Designing a Minibinder for RimM

Our target is the ribosome maturation factor RimM from Buchnera aphidicola subsp. Acyrthosiphon pisum. The site combines hydrophobic strand residues with neighbouring loops that carry polar side chains and a tryptophan.

Target sequence: MINISINKPIQPLLIGKVGKSYGILGWINIFSFTEEQEKIFNYLPWFFFKEKNWTRIQIKNWKKYKNNFIVHIKDISDRSVVSQFTNADIIISKHTLPALKKNDYYWNDIINYKVFNIDQHYLGTVINLIRTRNNDILIVKNKLKIHQKNILIPFIDNKIIKNVNTDKKFILVQWD

Starting binder: RVKEYLEMLKGMLDPESYEQFKEGFEEGEDPEDLLRFLRSVVRSEEYRRVVEQVFDALEEAVRRQ

Structure prediction before any mutation:
């Protein structure tokens, strides 16, 4: 993959912080701000942001160390080079989150979101997201129609899930 | 919509159980027998309530065709 055009994230989201270098071979400490700390390695690509500069990061390897992690960045093996990243923010593009919707992270984010069809009809609120080996299942309940059965919507980006708006807390779907 | 509900079941069942369900479903087996089969192969508490809701939705979608 050739990626020479993107050097900063779209809709930046802070997920961690860079600590001090570890050893002399280019490892660095990192602190995860994600709810499940190890999941920070599922959100790729990382960008380091420090002093108004962005650096796109490709991870070569990582290990758990004490209560945190150490990371080795691809093609950087010199402590003096990696020390420049101390105290940098670890940031991703917000769209990376949909790629990880199969984790508990999305369940916690979208419960109680309002769900609308693309024709703007209100379908209800999200009461659950069920993980499967295929697409996840969005379960929607209209609290105003207590006798109506739950609506089961396959969570398929673009085809069925048209927009997830975290600011206004709604989901737009195409589901007749 | 039948396809979407079948895909939901496929994602909640092991492959052999799904194929057995699909064969019975396509051959028109009694819905009560199909539901009993689903209950017997779904062990996860999280899936048990959902699989019944998916099956009900599948049956309703078939009746609307």
């Amino acid at each position: 993959m050739i990626n020479i055009s993107i050097n900063k994230p779209i809709q930046p989201l802070l997920i961690g912080k860079v600590g001090k270098s570890y050893g002399i071979l280019g490892w660095i400490n990192i602190f995860s701000f994600t709810e499940e700390q190890e999941k920070i390695f599922n959100y790729l690509p990382w960008f380091f942001f420090k002093e108004k500069n962005w650096t796109r990061i490709q991870i070569k390897n990582w290990k758990k160390y004490k209560n945190n992690f150490i990371v080795h960045i691809k093609d950087i093996s010199d402590r003096s080079v990696v020390s420049q990243f101390t105290n940098a923010d670890i940031i991703i593009s917000k769209h990376t989150l949909p790629a990880l919707k199969k984790n508990d992270y999305y369940w916690n984010d979208i419960i109680n979101y309002k769900v609308f069809n693309i024709d703007q009809h209100y379908l209800g609120t999200v009461i659950n997201l069920i993980r499967t080996r295929n697409n996840d299942i969005l379960i929607v309940k209209n609290k105003l129609k207590i006798h109506q059965k739950n609506i089961l919507i396959p969570f398929i980006d673009n085809k069925i899930i048209k927009n997830v708006n975290t600011d206004k807390k709604f989901i737009l779907v195409q589901w007749d | 919509r039948v396809k979407e509900y079948l895909e939901m079941l496929k994602g909640m069942l092991d492959p052999e159980s799904y194929e057995q369900f699909k064969e019975g479903f396509e051959e028109g087996e009694d819905p009560e027998d199909l539901l009993r089969f689903l209950r017997s192969v779904v062990r996860s508490e999280e899936y048990r309530r959902v699989v019944e809701q998916v099956f009900d939705a599948l049956e309703e979608a078939v009746r609307r065709q």

Every structure and outcome here is computed, and none has been checked by experiment. The binder has 65 residues, so any residue numbered above 100 is the target's. Initially, the binder's first helix lies against R133, N134, I137, P154 and W175, while its fourth meets I130, I139, N150 and L152. We compare each mutant with the incumbent, the best design so far.

Problem. Suppose R1F, E4F, E7S and G11N were present. Would we expect a poorer binder?

Solution. Yes, a far poorer one. In the incumbent, R1 and E4 rest against W175, E7 hydrogen-bonds to N134, and G11 pairs backbone to backbone with R133. The mutant cannot be placed reliably. A side chain at position 11 may obstruct that close approach, but no edit can be blamed individually.

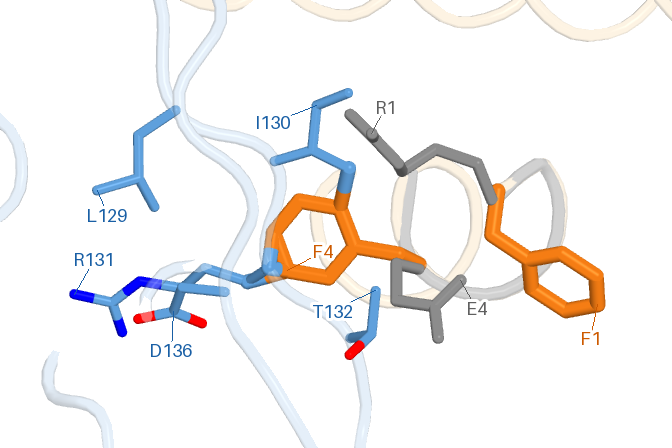
E4F and R1F near target residues L129 to T132 and D136, with the old binder laid onto the new pose, old side chains gray, new ones orange and target residues blue. Each close-up shows one of several predicted models, with close polar atoms joined by dashes; the discussion ignores those that don't recur across predictions.

Problem. Does D14Q improve predicted binding?

Solution. No, it is roughly neutral. This loop residue only grazes R133, whether charged or not. Binder E46 gains a hydrogen bond to N103 without evident benefit, and the starting design stays.

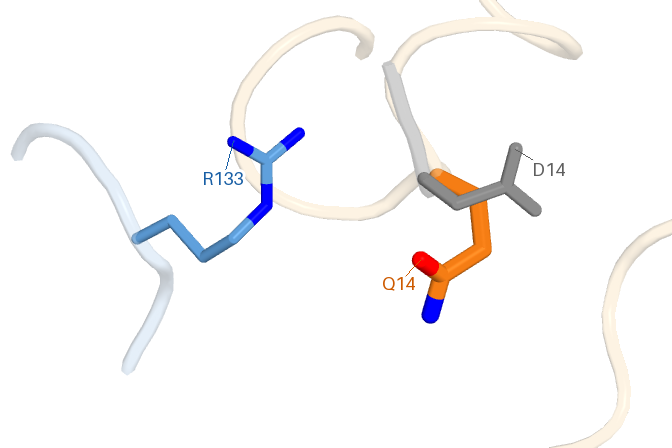
D14Q beside target R133.

Problem. In your opinion, does R1P push the modelled affinity up or down?

Solution. Up, and this mutant becomes the incumbent. At the binder's N-terminus, proline keeps the contact with W175 but gives up arginine's hydrogen bond to the D176 backbone. A compact, rigid ring may suit the flat tryptophan better than a long, flexible chain does.

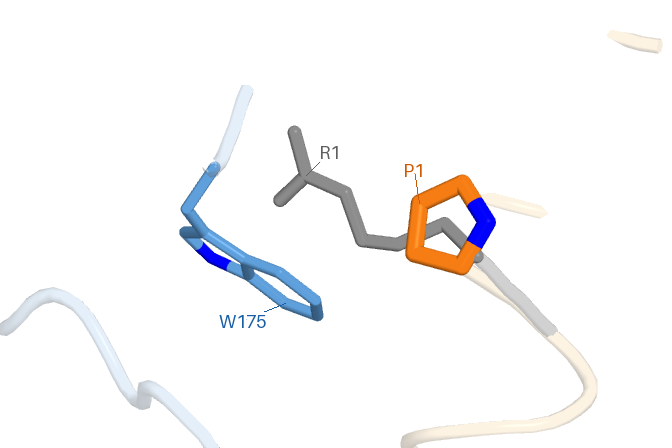
R1P beside target W175, with the old binder laid onto the new pose.

Problem. Rank D14E against the incumbent: which is predicted to bind more strongly?

Solution. Neither; they look equivalent. The longer acid still hardly reaches R133, and binder P15 loses its contact with that arginine. The edit is dropped.

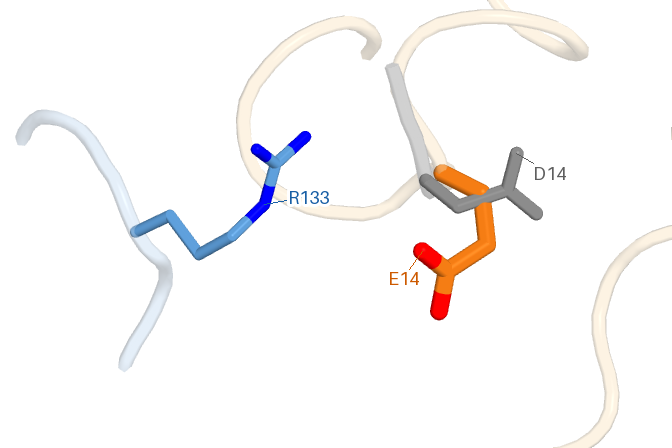
D14E beside target R133.

Problem. Is the E60D mutant a stronger binder in the prediction?

Solution. No, it binds about as well. In the fourth helix, E60 has no stable partner, whereas D60 forms a salt bridge with K149 and binder D56 also settles against that lysine. Exposed charges give up favorable interactions with water when they pair, which may offset the gain. The incumbent stands.

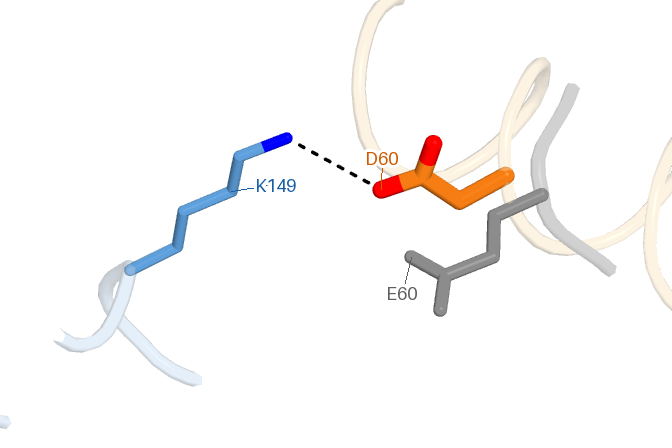
E60D beside target K149.

Problem. Suppose E7D, G24N, A57H and E60D were present. Would predicted binding suffer?

Solution. No, it improves, and all four are carried forward. Where A57 merely brushes L152, histidine reaches from the fourth helix to lie against K149 and L152 and hydrogen-bond to the N150 backbone. D60 again pairs with K149, D7 retains only the backbone hydrogen bond to N134, and position 24, in the second helix, makes no lasting contact either way. Since E60D alone is neutral, histidine is a plausible contributor, though this mutant does not isolate it.

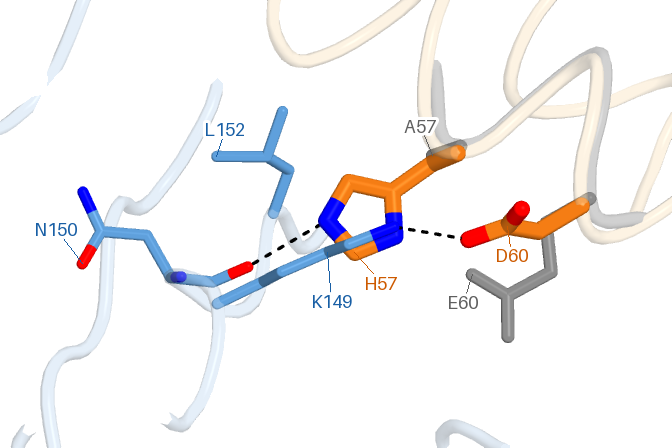
A57H and E60D with target K149, N150 and L152.

Problem. Does D14E improve computed binding in this new background?

Solution. No, it makes little difference and is left out. Either acid only skims R133. Binder P15 loses contact with R133, and E46 with I130, at no apparent cost.

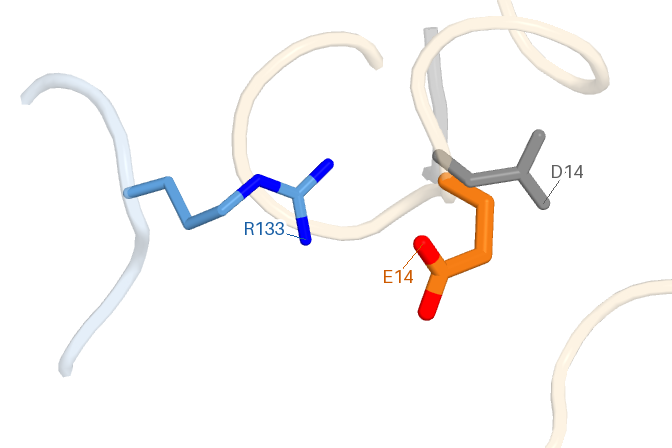
D14E with target R133.

Problem. Which way would you expect M8F to move the affinity?

Solution. Sharply down, by prediction. From the first helix, M8 nestles among I137, L152, I153 and P154; with phenylalanine, no dependable binding arrangement emerges. Both are hydrophobic, so shape is the likely issue: methionine can bend into a space that may exclude a rigid ring.

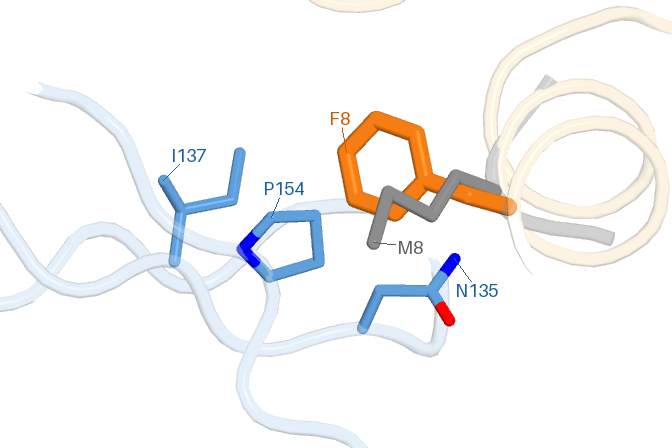
M8F with target N135, I137 and P154, the old binder superimposed on the new pose.

Problem. Rank E46G against the incumbent: which has the stronger modelled binding?

Solution. Neither stands out, so E46 stays. Glycine removes this fourth-helix residue's contact with I130, while binder D7 gains packing against N134 and hydrogen bonds to N134 and N135. Either the lost contact matters little or the changes cancel.

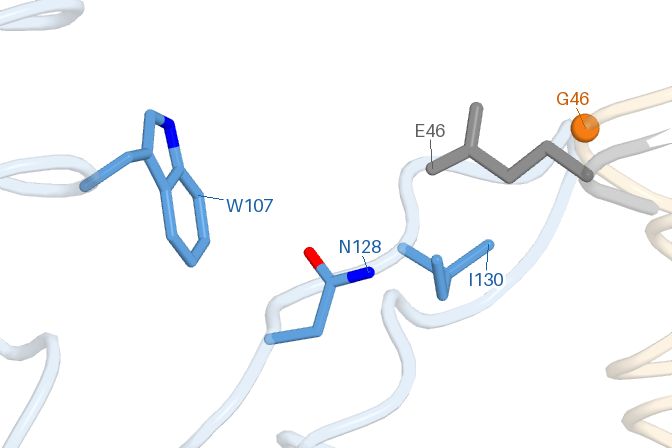
E46G with target W107, N128 and I130.

Problem. Is the mutant with M8Y and D60W predicted to be a stronger binder?

Solution. No, it is far weaker. The edits replace both the snugly packed methionine and the acid paired with K149, and the binder's placement becomes uncertain. Given M8F, the ring at position 8 could be enough to explain this; the effect of D60W is unresolved.

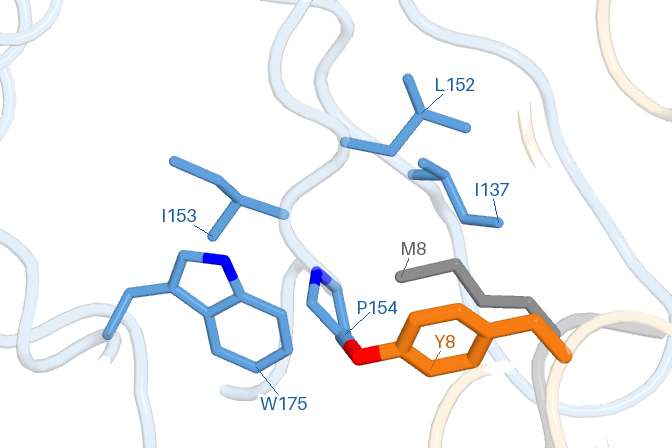
M8Y with target I137, L152, I153, P154 and W175.

Problem. Suppose P1R, Y5W, E46W and Q53W were present. Would the computed binding be poorer?

Solution. Yes, much poorer. In the incumbent, P1 and Y5 lean on W175, E46 touches I130, and Q53 meets N150 and L152. The mutant yields no trustworthy complex. Three tryptophans may crowd the interface, and P1R undoes an earlier gain, but we cannot separate these effects.

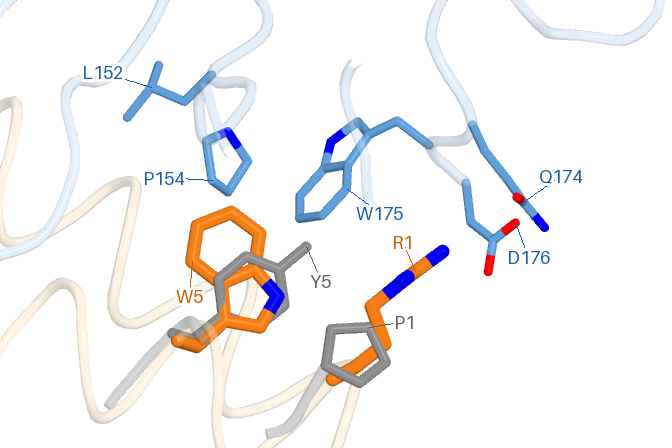
P1R and Y5W near target L152, P154 and Q174 to D176, the old binder superimposed on the new pose.

Problem. Do K10E and D14E together improve predicted binding?

Solution. Yes, and both join the incumbent. Their own contacts do not explain it: position 10, in the first helix, keeps its backbone hydrogen bond to R133, and position 14 remains at that arginine's fringe. D7 engages N134 and N135 more fully, but it does so in the neutral E46G mutant too. Since D14E alone is neutral, K10E or the combination probably matters, perhaps by making the surface near the positive R133 more negative.

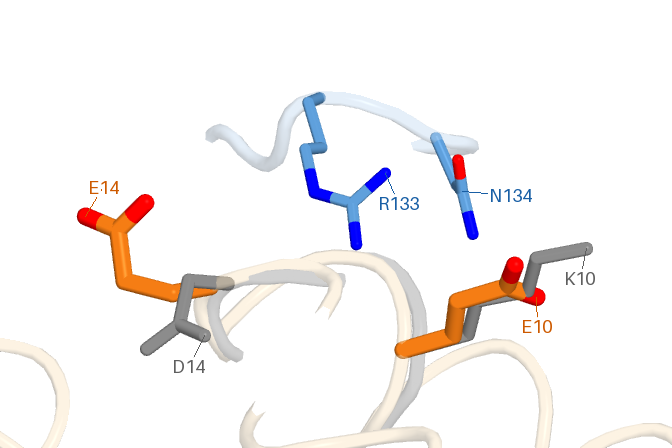
K10E and D14E with target R133 and N134.

Problem. What is your view: does H57S raise or lower the expected affinity?

Solution. It lowers it, so histidine stays. Serine loses the hydrogen bond to the N150 backbone and scarcely reaches L152, and a new salt bridge from binder E4 to K159 does not compensate. This single edit supports the idea that position 57 needs reach as well as polarity.

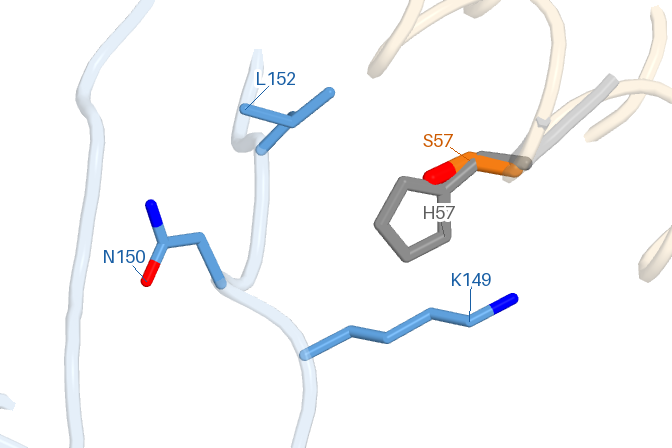
H57S with target K149, N150 and L152.

Problem. Rank the mutant with E4Y and P15D against the incumbent: which should bind more strongly?

Solution. Neither; the predictions are comparable, and the incumbent remains. In the first helix, tyrosine keeps the contacts with P154 and W175, adds I156 and I160, and hydrogen-bonds to K159. In the second, D15 replaces proline's packing against R133 with a salt bridge. However, P1 slips off W175, Y47 loses its packing against R131, and binder K3 approaches the likewise positive K159. Gains and losses may balance.

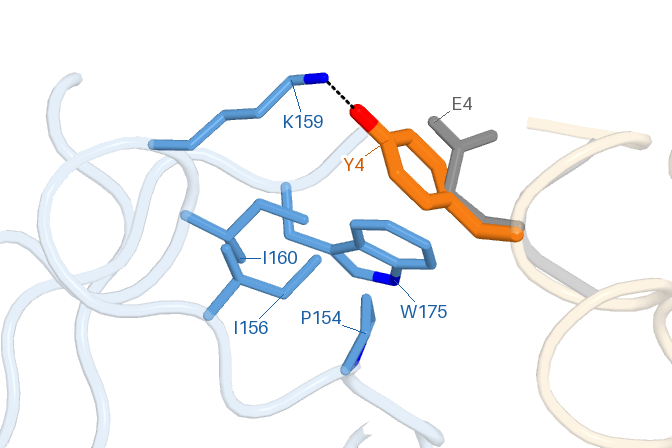
E4Y with target P154, I156, K159, I160 and W175.

The best design overall carries R1P, E7D, K10E, D14E, G24N, A57H and E60D. It is predicted to bind far better than the start, with a confidently modelled interface.

Final binder: PVKEYLDMLEGMLEPESYEQFKENFEEGEDPEDLLRFLRSVVRSEEYRRVVEQVFDHLEDAVRRQ

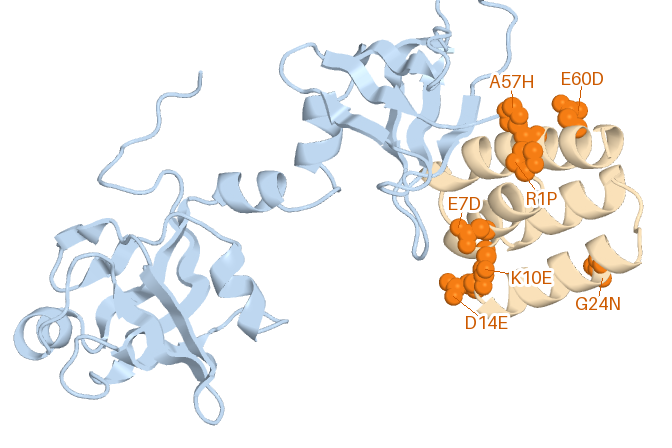
The final complex, with the target pale blue, the binder pale orange and side chains that differ from the start as orange spheres.

What, then, does RimM want? The predictions favor flexible methionine at binder position 8, against I137 and L152 to P154; proline at position 1, against W175; and histidine at 57, reaching both L152 and the N150 backbone. Y5, M12, Y47, V50 and V54 supply further hydrophobic packing, though none is tested alone.

Around that core, the favored design holds the backbone of positions 10, 11 and 13 close to R133, places acids at 7, 10 and 14 near the R133 to N135 loop, and pairs D56 and D60 with K149. An added salt bridge does not by itself ensure a gain, and single edits at 14, 46 and 60 change little. The predictions argue against aromatic rings at 8 and a small side chain at 57, and suggest caution about adding several bulky residues to the interface at once.